Engineer: What is the target, and where does the antibody sit on it?

Analyst: It is ADP ribosylation factor like GTPase 3a, from Bilateria, possibly just one domain of it. The antibody Fv covers a largely helical, glutamate-rich surface and neighbouring loops. All structures and effects on binding here are computed, not measured, and may be mistaken.

Engineer: The target sequence is: MIYVIDSSDRKTLEETSLELFELLEEEKLAAVPLLIFANKQDLATATPTSELVECLHLHTIRDRMWQLQACSAVTAQGLQDGMTWVCKNIKK

The starting heavy and light chains, each numbered sequentially, are: VH: QVQLVQSGAEVKKPGSSVKVSCKASGGVFRSRDYSWVRQAPGQGLEWMGSIRPGNGDTNYAQKFQGRVTITADESTSTAYMELSSLRSEDTAVYYCARQIPYLLRHWGQGTLVTVSS VL: DIQMTQSPSSVSASVGDRVTITCRASQGISFKLNWYQQKPGKAPKLLIYAADVLLSGVPSRFSGSGSGTDFTLTISSLQPEDFATYYCQQYYSGTTFGQGTKVEIK

What happens with heavy R98Q + Y102L, both in CDR-H3?

Analyst: The mutant ranks worse. In the starting design, heavy R98 forms a salt bridge with target E25, and heavy Y102 rests against target H57 and T60. Glutamine gives up the charge and leucine the aromatic ring. Either loss could matter, but the mutant has no reliable pose to show which.

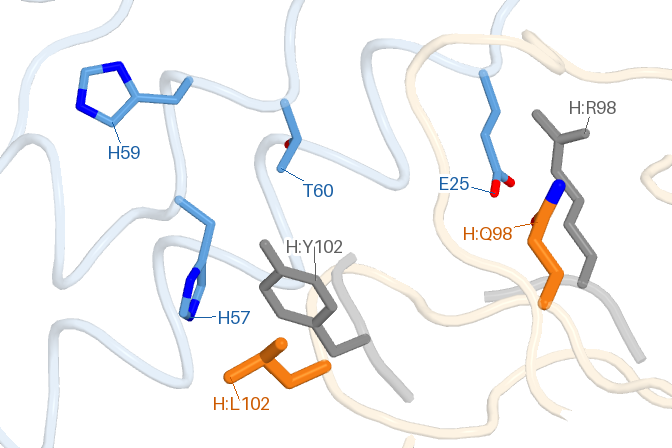
Heavy R98Q + Y102L near target E25, H57 and T60, with old side chains gray, new ones orange and target residues blue. In every panel, a dashed line is a polar contact in that particular model; only those that persist from model to model count as bonds in the text.

Engineer: And heavy S31I + P101G, in CDR-H1 and CDR-H3?

Analyst: This pair is expected to reduce affinity greatly. Heavy S31 lies against target D63, and heavy P101 against target F21 and H57. Isoleucine puts a greasy group beside an acid, while glycine removes a packing surface and loosens the loop. Both are plausible costs, though the new contacts are uncertain.

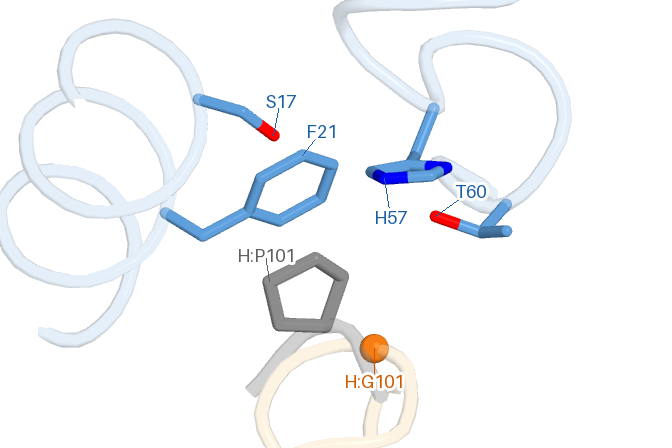
Heavy P101G, laid onto the earlier pose, with target F21, H57 and T60.

Engineer: What about heavy R32P alone, in CDR-H1?

Analyst: It is inferior by the score. The arginine touches target F21 and hydrogen bonds to target T60, including its backbone. No clear pose emerges for proline, which probably lacks the reach this position needs and may also distort the loop.

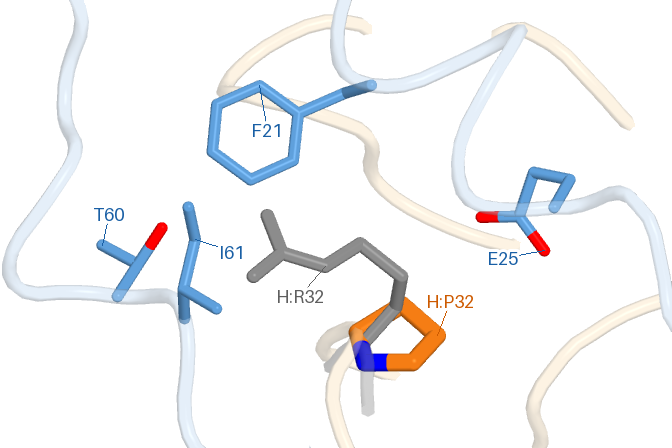
Heavy R32P, laid onto the earlier pose, with target F21, E25 and T60.

Engineer: How does heavy R32Y + Y102E compare?

Analyst: It ranks about the same, so the starting sequence remains the working design. Heavy Y32 trades the T60 bonds for packing and backbone hydrogen bonds at target F21 and E25. Heavy E102 keeps target H57 but loses T60 and approaches the like-charged target E14. Elsewhere, heavy R30 bonds to the target R62 backbone and heavy H106 to target E25. Gains and losses may cancel.

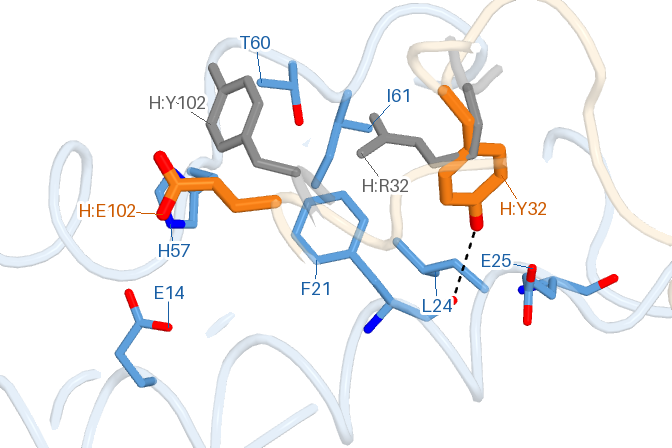
Heavy R32Y + Y102E with target E14, F21, E25, H57 and T60.

Engineer: What does heavy I100R do in CDR-H3?

Analyst: It ranks far worse. The isoleucine sits against target F21 and E25, and the mutant cannot be placed with confidence. Arginine might seem suited to the nearby acids, but I infer that this spot needs a compact hydrophobic side chain against the phenylalanine.

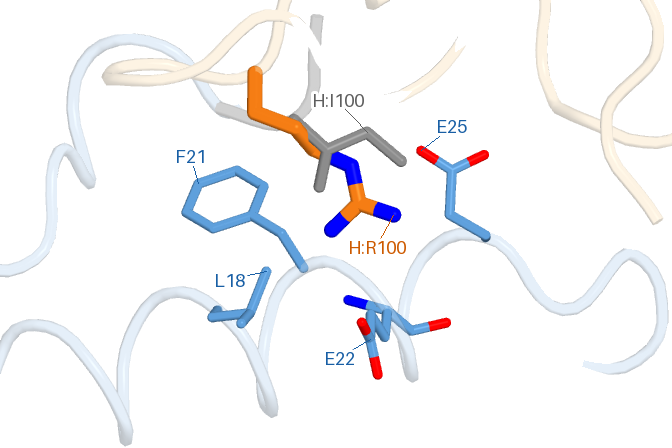
Heavy I100R with target L18, F21, E22 and E25.

Engineer: Take heavy G27E + S31I + R98K with light D52E.

Analyst: Together they are expected to reduce affinity. Heavy G27, in CDR-H1, grazes target E25 and E27, so glutamate there could be repelled. Isoleucine again replaces the serine beside target D63. The other edits keep their charges but change the geometry available for salt bridges, from heavy R98 to target E25 and from light D52, in CDR-L2, to target K11. The pose is too uncertain to single out a cause.

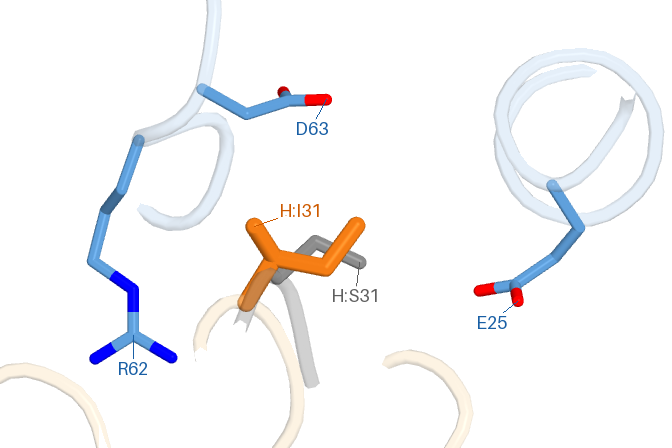
Heavy S31I with target E25, R62 and D63.

Engineer: And heavy P101K by itself?

Analyst: By the score it is far inferior. Proline's snug contact with target F21 and H57 gives way to no dependable pose. A long, positively charged side chain seems poorly suited to this spot.

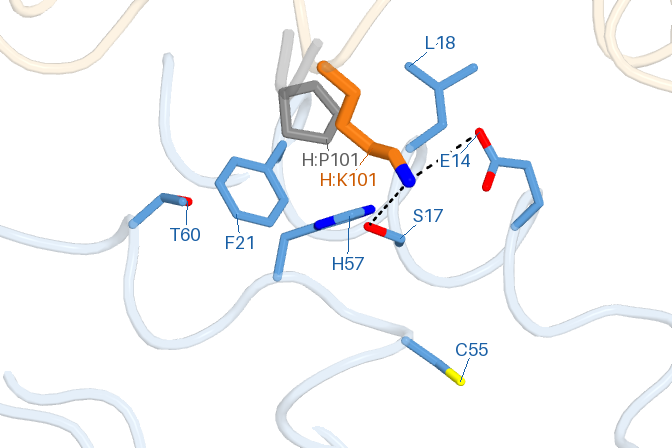
Heavy P101K with target S17, L18, F21 and H57.

Engineer: How does light F31Y + L55E fare, in CDR-L1 and CDR-L2?

Analyst: It ranks worse. Light F31 lies across target R10, K11 and E14, while light L55 only brushes target L18. The edits add a hydroxyl to the ring and an acid near a hydrophobic residue on an acidic helix. Either might be unwelcome, but the new contacts are unresolved.

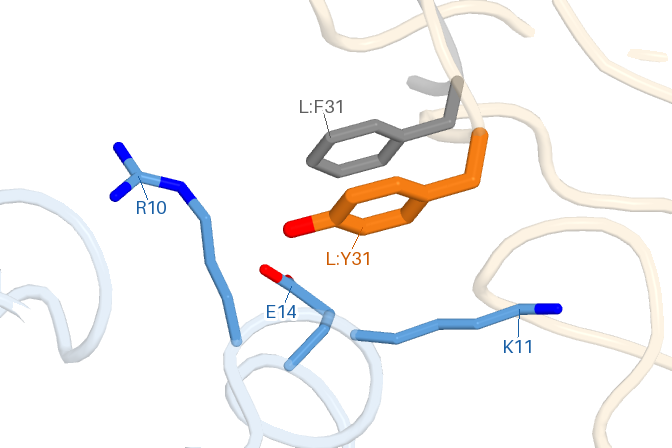
Light F31Y with target R10, K11 and E14.

Engineer: What about light Y49R, in the framework next to CDR-L2?

Analyst: That edit is expected to reduce affinity. The tyrosine covers target E14, E15 and L18, and no convincing pose appears with arginine. A flat ring against this helix seems more useful than a charge opposite to its glutamates.

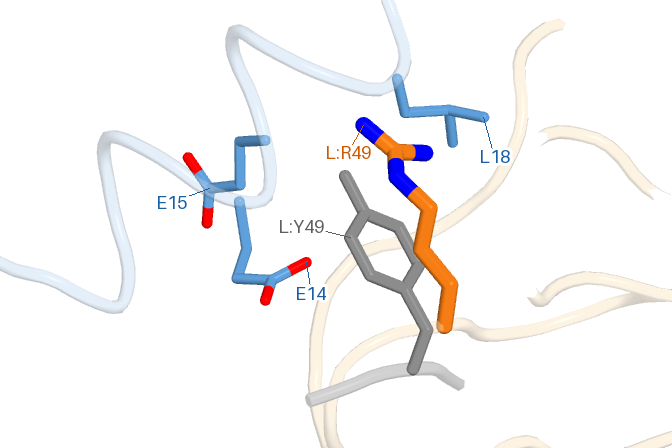
Light Y49R with target E14, E15 and L18.

Engineer: What comes of heavy P101E with light Y92D, in CDR-L3?

Analyst: This mutant ranks better and becomes the working design. Heavy E101 keeps proline's contacts with target F21 and H57 and adds a hydrogen bond to target S17. Heavy R32 shifts from bonding with target T60 to the F21 backbone and a salt bridge with E25. Light position 92 makes no lasting target contact before or after. The glutamate offers the more visible explanation, but its share is not isolated.

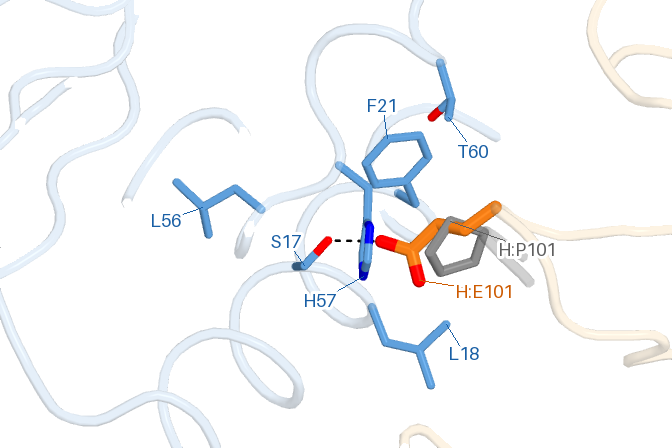
Heavy P101E with target S17, F21 and H57.

Engineer: From there, what about heavy R52G + R98K + Y102R with light Y49D?

Analyst: The combination is inferior by the score. In CDR-H2, glycine removes both heavy R52's packing and its like-charge encounter with target R62. Heavy K98 keeps the bridge to target E25. Heavy R102, however, only skims target H57 and loses T60, while light D49 exchanges packing on target E14 and L18 for a like charge near E14. Losing the aromatic rings may outweigh a new bridge from heavy D33 to target R62.

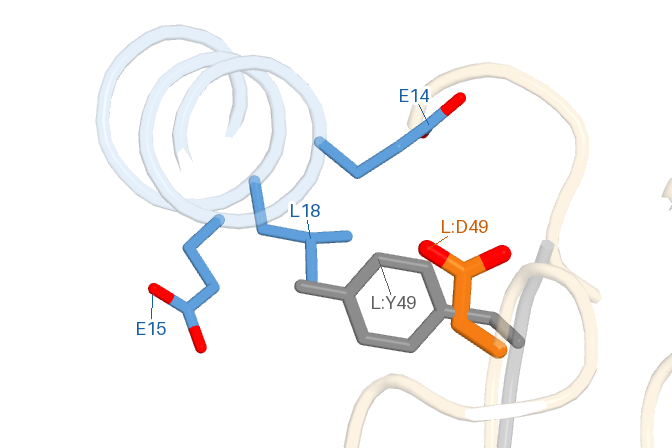
Light Y49D with target E14, E15 and L18.

Engineer: And heavy N55D, in CDR-H2?

Analyst: It is expected to enhance affinity, and it joins the working design. Asparagine has no persistent target contact, whereas aspartate forms a salt bridge with target R62. Heavy S31 also gains a hydrogen bond to target D63. The edit stands alone, so the gain belongs to it, probably through engaging that arginine.

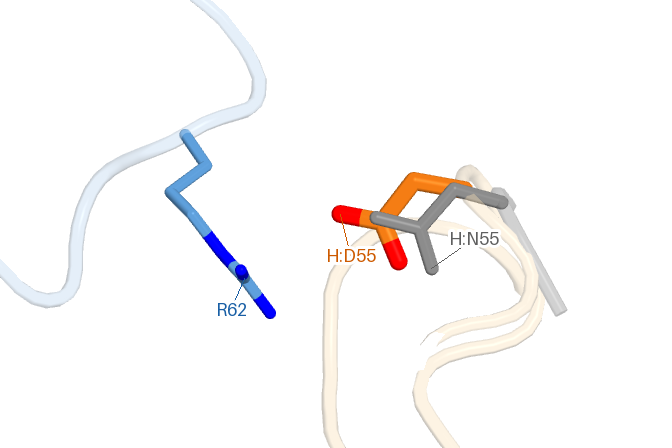
Heavy N55D with target R62.

Engineer: How about heavy G27I + S31M + D57K + L103V?

Analyst: That mutant ranks far worse, and its pose is unreliable. Isoleucine adds bulk where glycine grazes target E25, and methionine cannot keep serine's hydrogen bond to target D63. Lysine reverses the charge of heavy D57, a CDR-H2 salt-bridge partner of target R62. Valine shortens the CDR-H3 side chain touching target L18. The charge reversal is a natural suspect, but any of these could contribute.

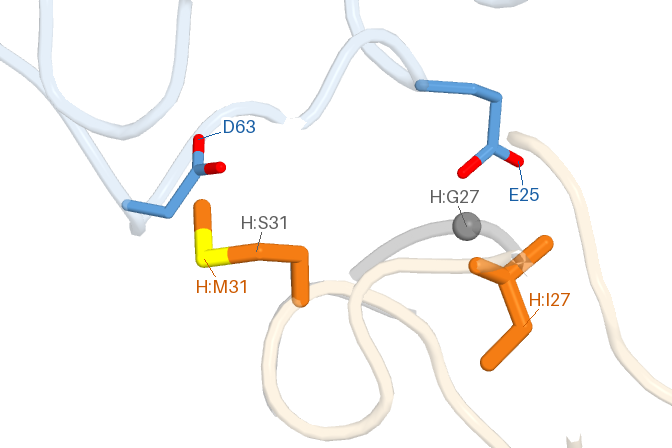
Heavy G27I + S31M, laid onto the earlier pose, with target E25 and D63.

Engineer: What does heavy D57S do alone?

Analyst: The score is essentially unchanged, and the working design keeps aspartate. Serine replaces the salt bridge to target R62 with a hydrogen bond. A neutral polar partner appears sufficient here, perhaps because heavy D55 still supplies a negative charge.

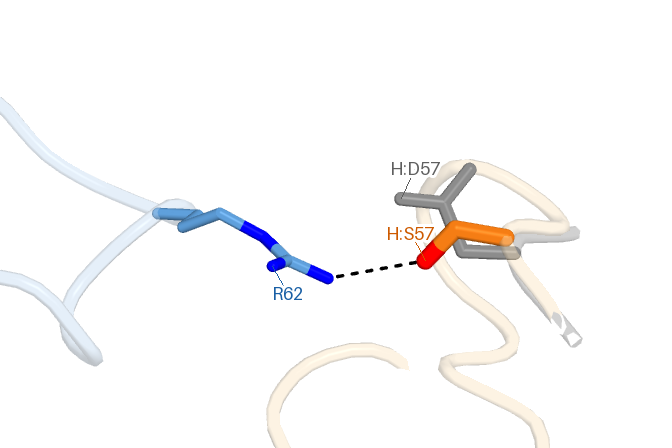
Heavy D57S with target R62.

Engineer: And heavy R52Y + L103I?

Analyst: The pair is superior by the score, and both edits carry forward. Heavy R52 bonds to the target T60 backbone but presses its positive charge against target R62. Tyrosine gives up that bond and keeps the packing without the repulsion. Heavy I103 touches target L18 more lightly than leucine does, and heavy E101 now lies near the like-charged target E14. Relief at R62 is the likelier benefit, though the edits are not separated.

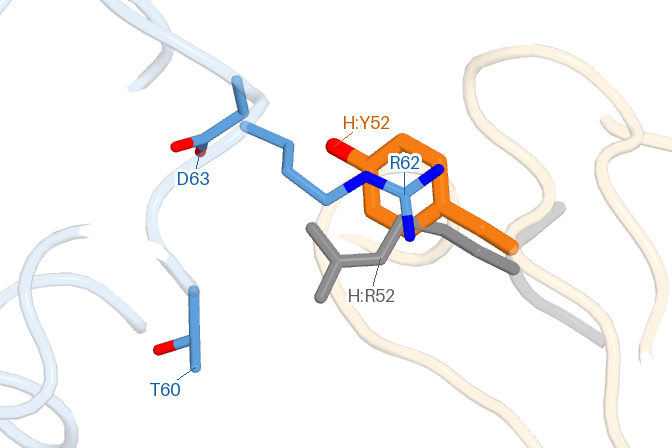
Heavy R52Y with target T60, R62 and D63.

Engineer: What about heavy Y34F + D55W + E101P with light Y49F?

Analyst: This set ranks better and becomes the working design. Heavy W55 replaces the salt bridge with packing against target R62, a common partnership between a ring and arginine. Restored heavy P101 loses the target S17 bond but ends the like-charge approach to E14 and rests on F21, H57 and T60. Light F49 holds target E14 and L18 and adds E15. Heavy position 34, in CDR-H1, stays without a consistent contact.

Elsewhere, heavy V28 gains packing on target E25 and A30, while heavy S31 loses its hydrogen bond and heavy R32 its salt bridge. The overall shift is toward packing, with no single edit credited.

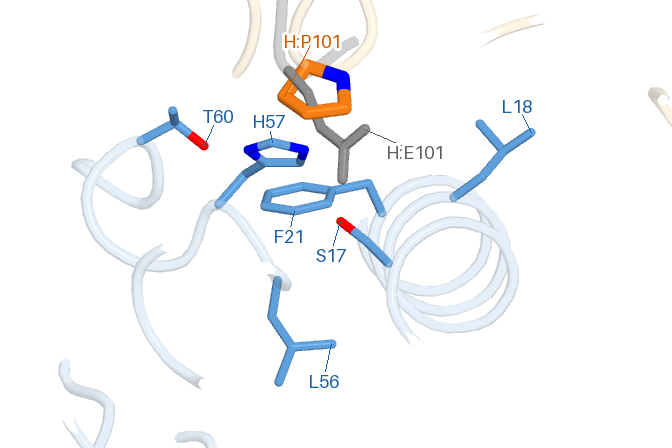
Heavy E101P with target S17, F21, H57 and T60.

Engineer: How does heavy Y52N with light Y91F come out?

Analyst: It ranks about level, so neither edit is kept. Heavy N52 hardly reaches target R62, and light F91, in CDR-L3, loses tyrosine's faint contact with target E14. Meanwhile heavy W55 bonds to the target R62 backbone and light K32 bridges to target E54. These may compensate, and a ring at heavy position 52 does not look essential.

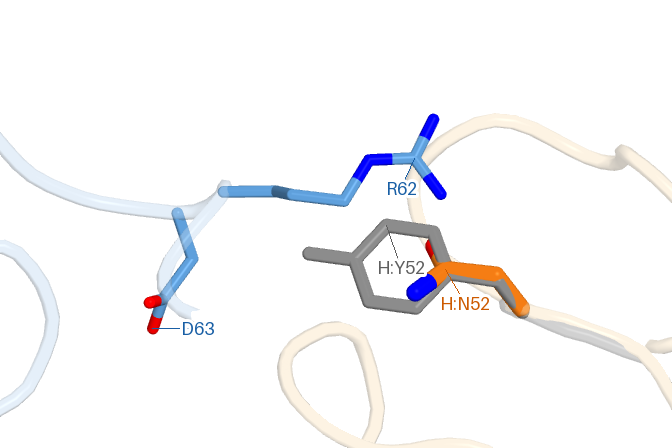
Heavy Y52N with target R62 and D63.

Engineer: Which design is best overall?

Analyst: The one carrying heavy Y34F + R52Y + N55W + L103I and light Y49F + Y92D. It ranks far better than the start, with moderate confidence in its predicted interface.

Its sequences are: VH: QVQLVQSGAEVKKPGSSVKVSCKASGGVFRSRDFSWVRQAPGQGLEWMGSIYPGWGDTNYAQKFQGRVTITADESTSTAYMELSSLRSEDTAVYYCARQIPYILRHWGQGTLVTVSS VL: DIQMTQSPSSVSASVGDRVTITCRASQGISFKLNWYQQKPGKAPKLLIFAADVLLSGVPSRFSGSGSGTDFTLTISSLQPEDFATYYCQQYDSGTTFGQGTKVEIK

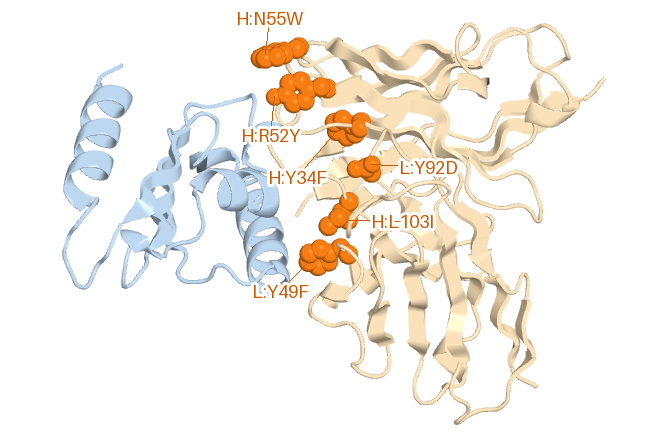
The final complex, with the target pale blue, the binder pale orange and side chains that differ from the start as orange spheres.

Engineer: So what does this target want from a binder?

Analyst: The predictions favor close packing around target F21, H57 and T60, using hydrophobic heavy I100, proline at heavy 101, where glutamate is also accommodated, and a large side chain at heavy 32. Heavy Y102 adds a ring there, and light position 49 suits an aromatic residue over target E14, E15 and L18. Heavy R98 and R105 keep salt bridges to target E25 and E22, and light D52 pairs with target R10. Around target R62, they favor aromatic, acidic or neutral polar partners at heavy 52, 55 and 57.

They disfavor proline at heavy 32 and positive charges at heavy 100, heavy 101 or light 49, however acidic the target looks. On evidence from combined edits only, they also argue against positive charge beside target R62 and bulky hydrophobic replacements for heavy S31.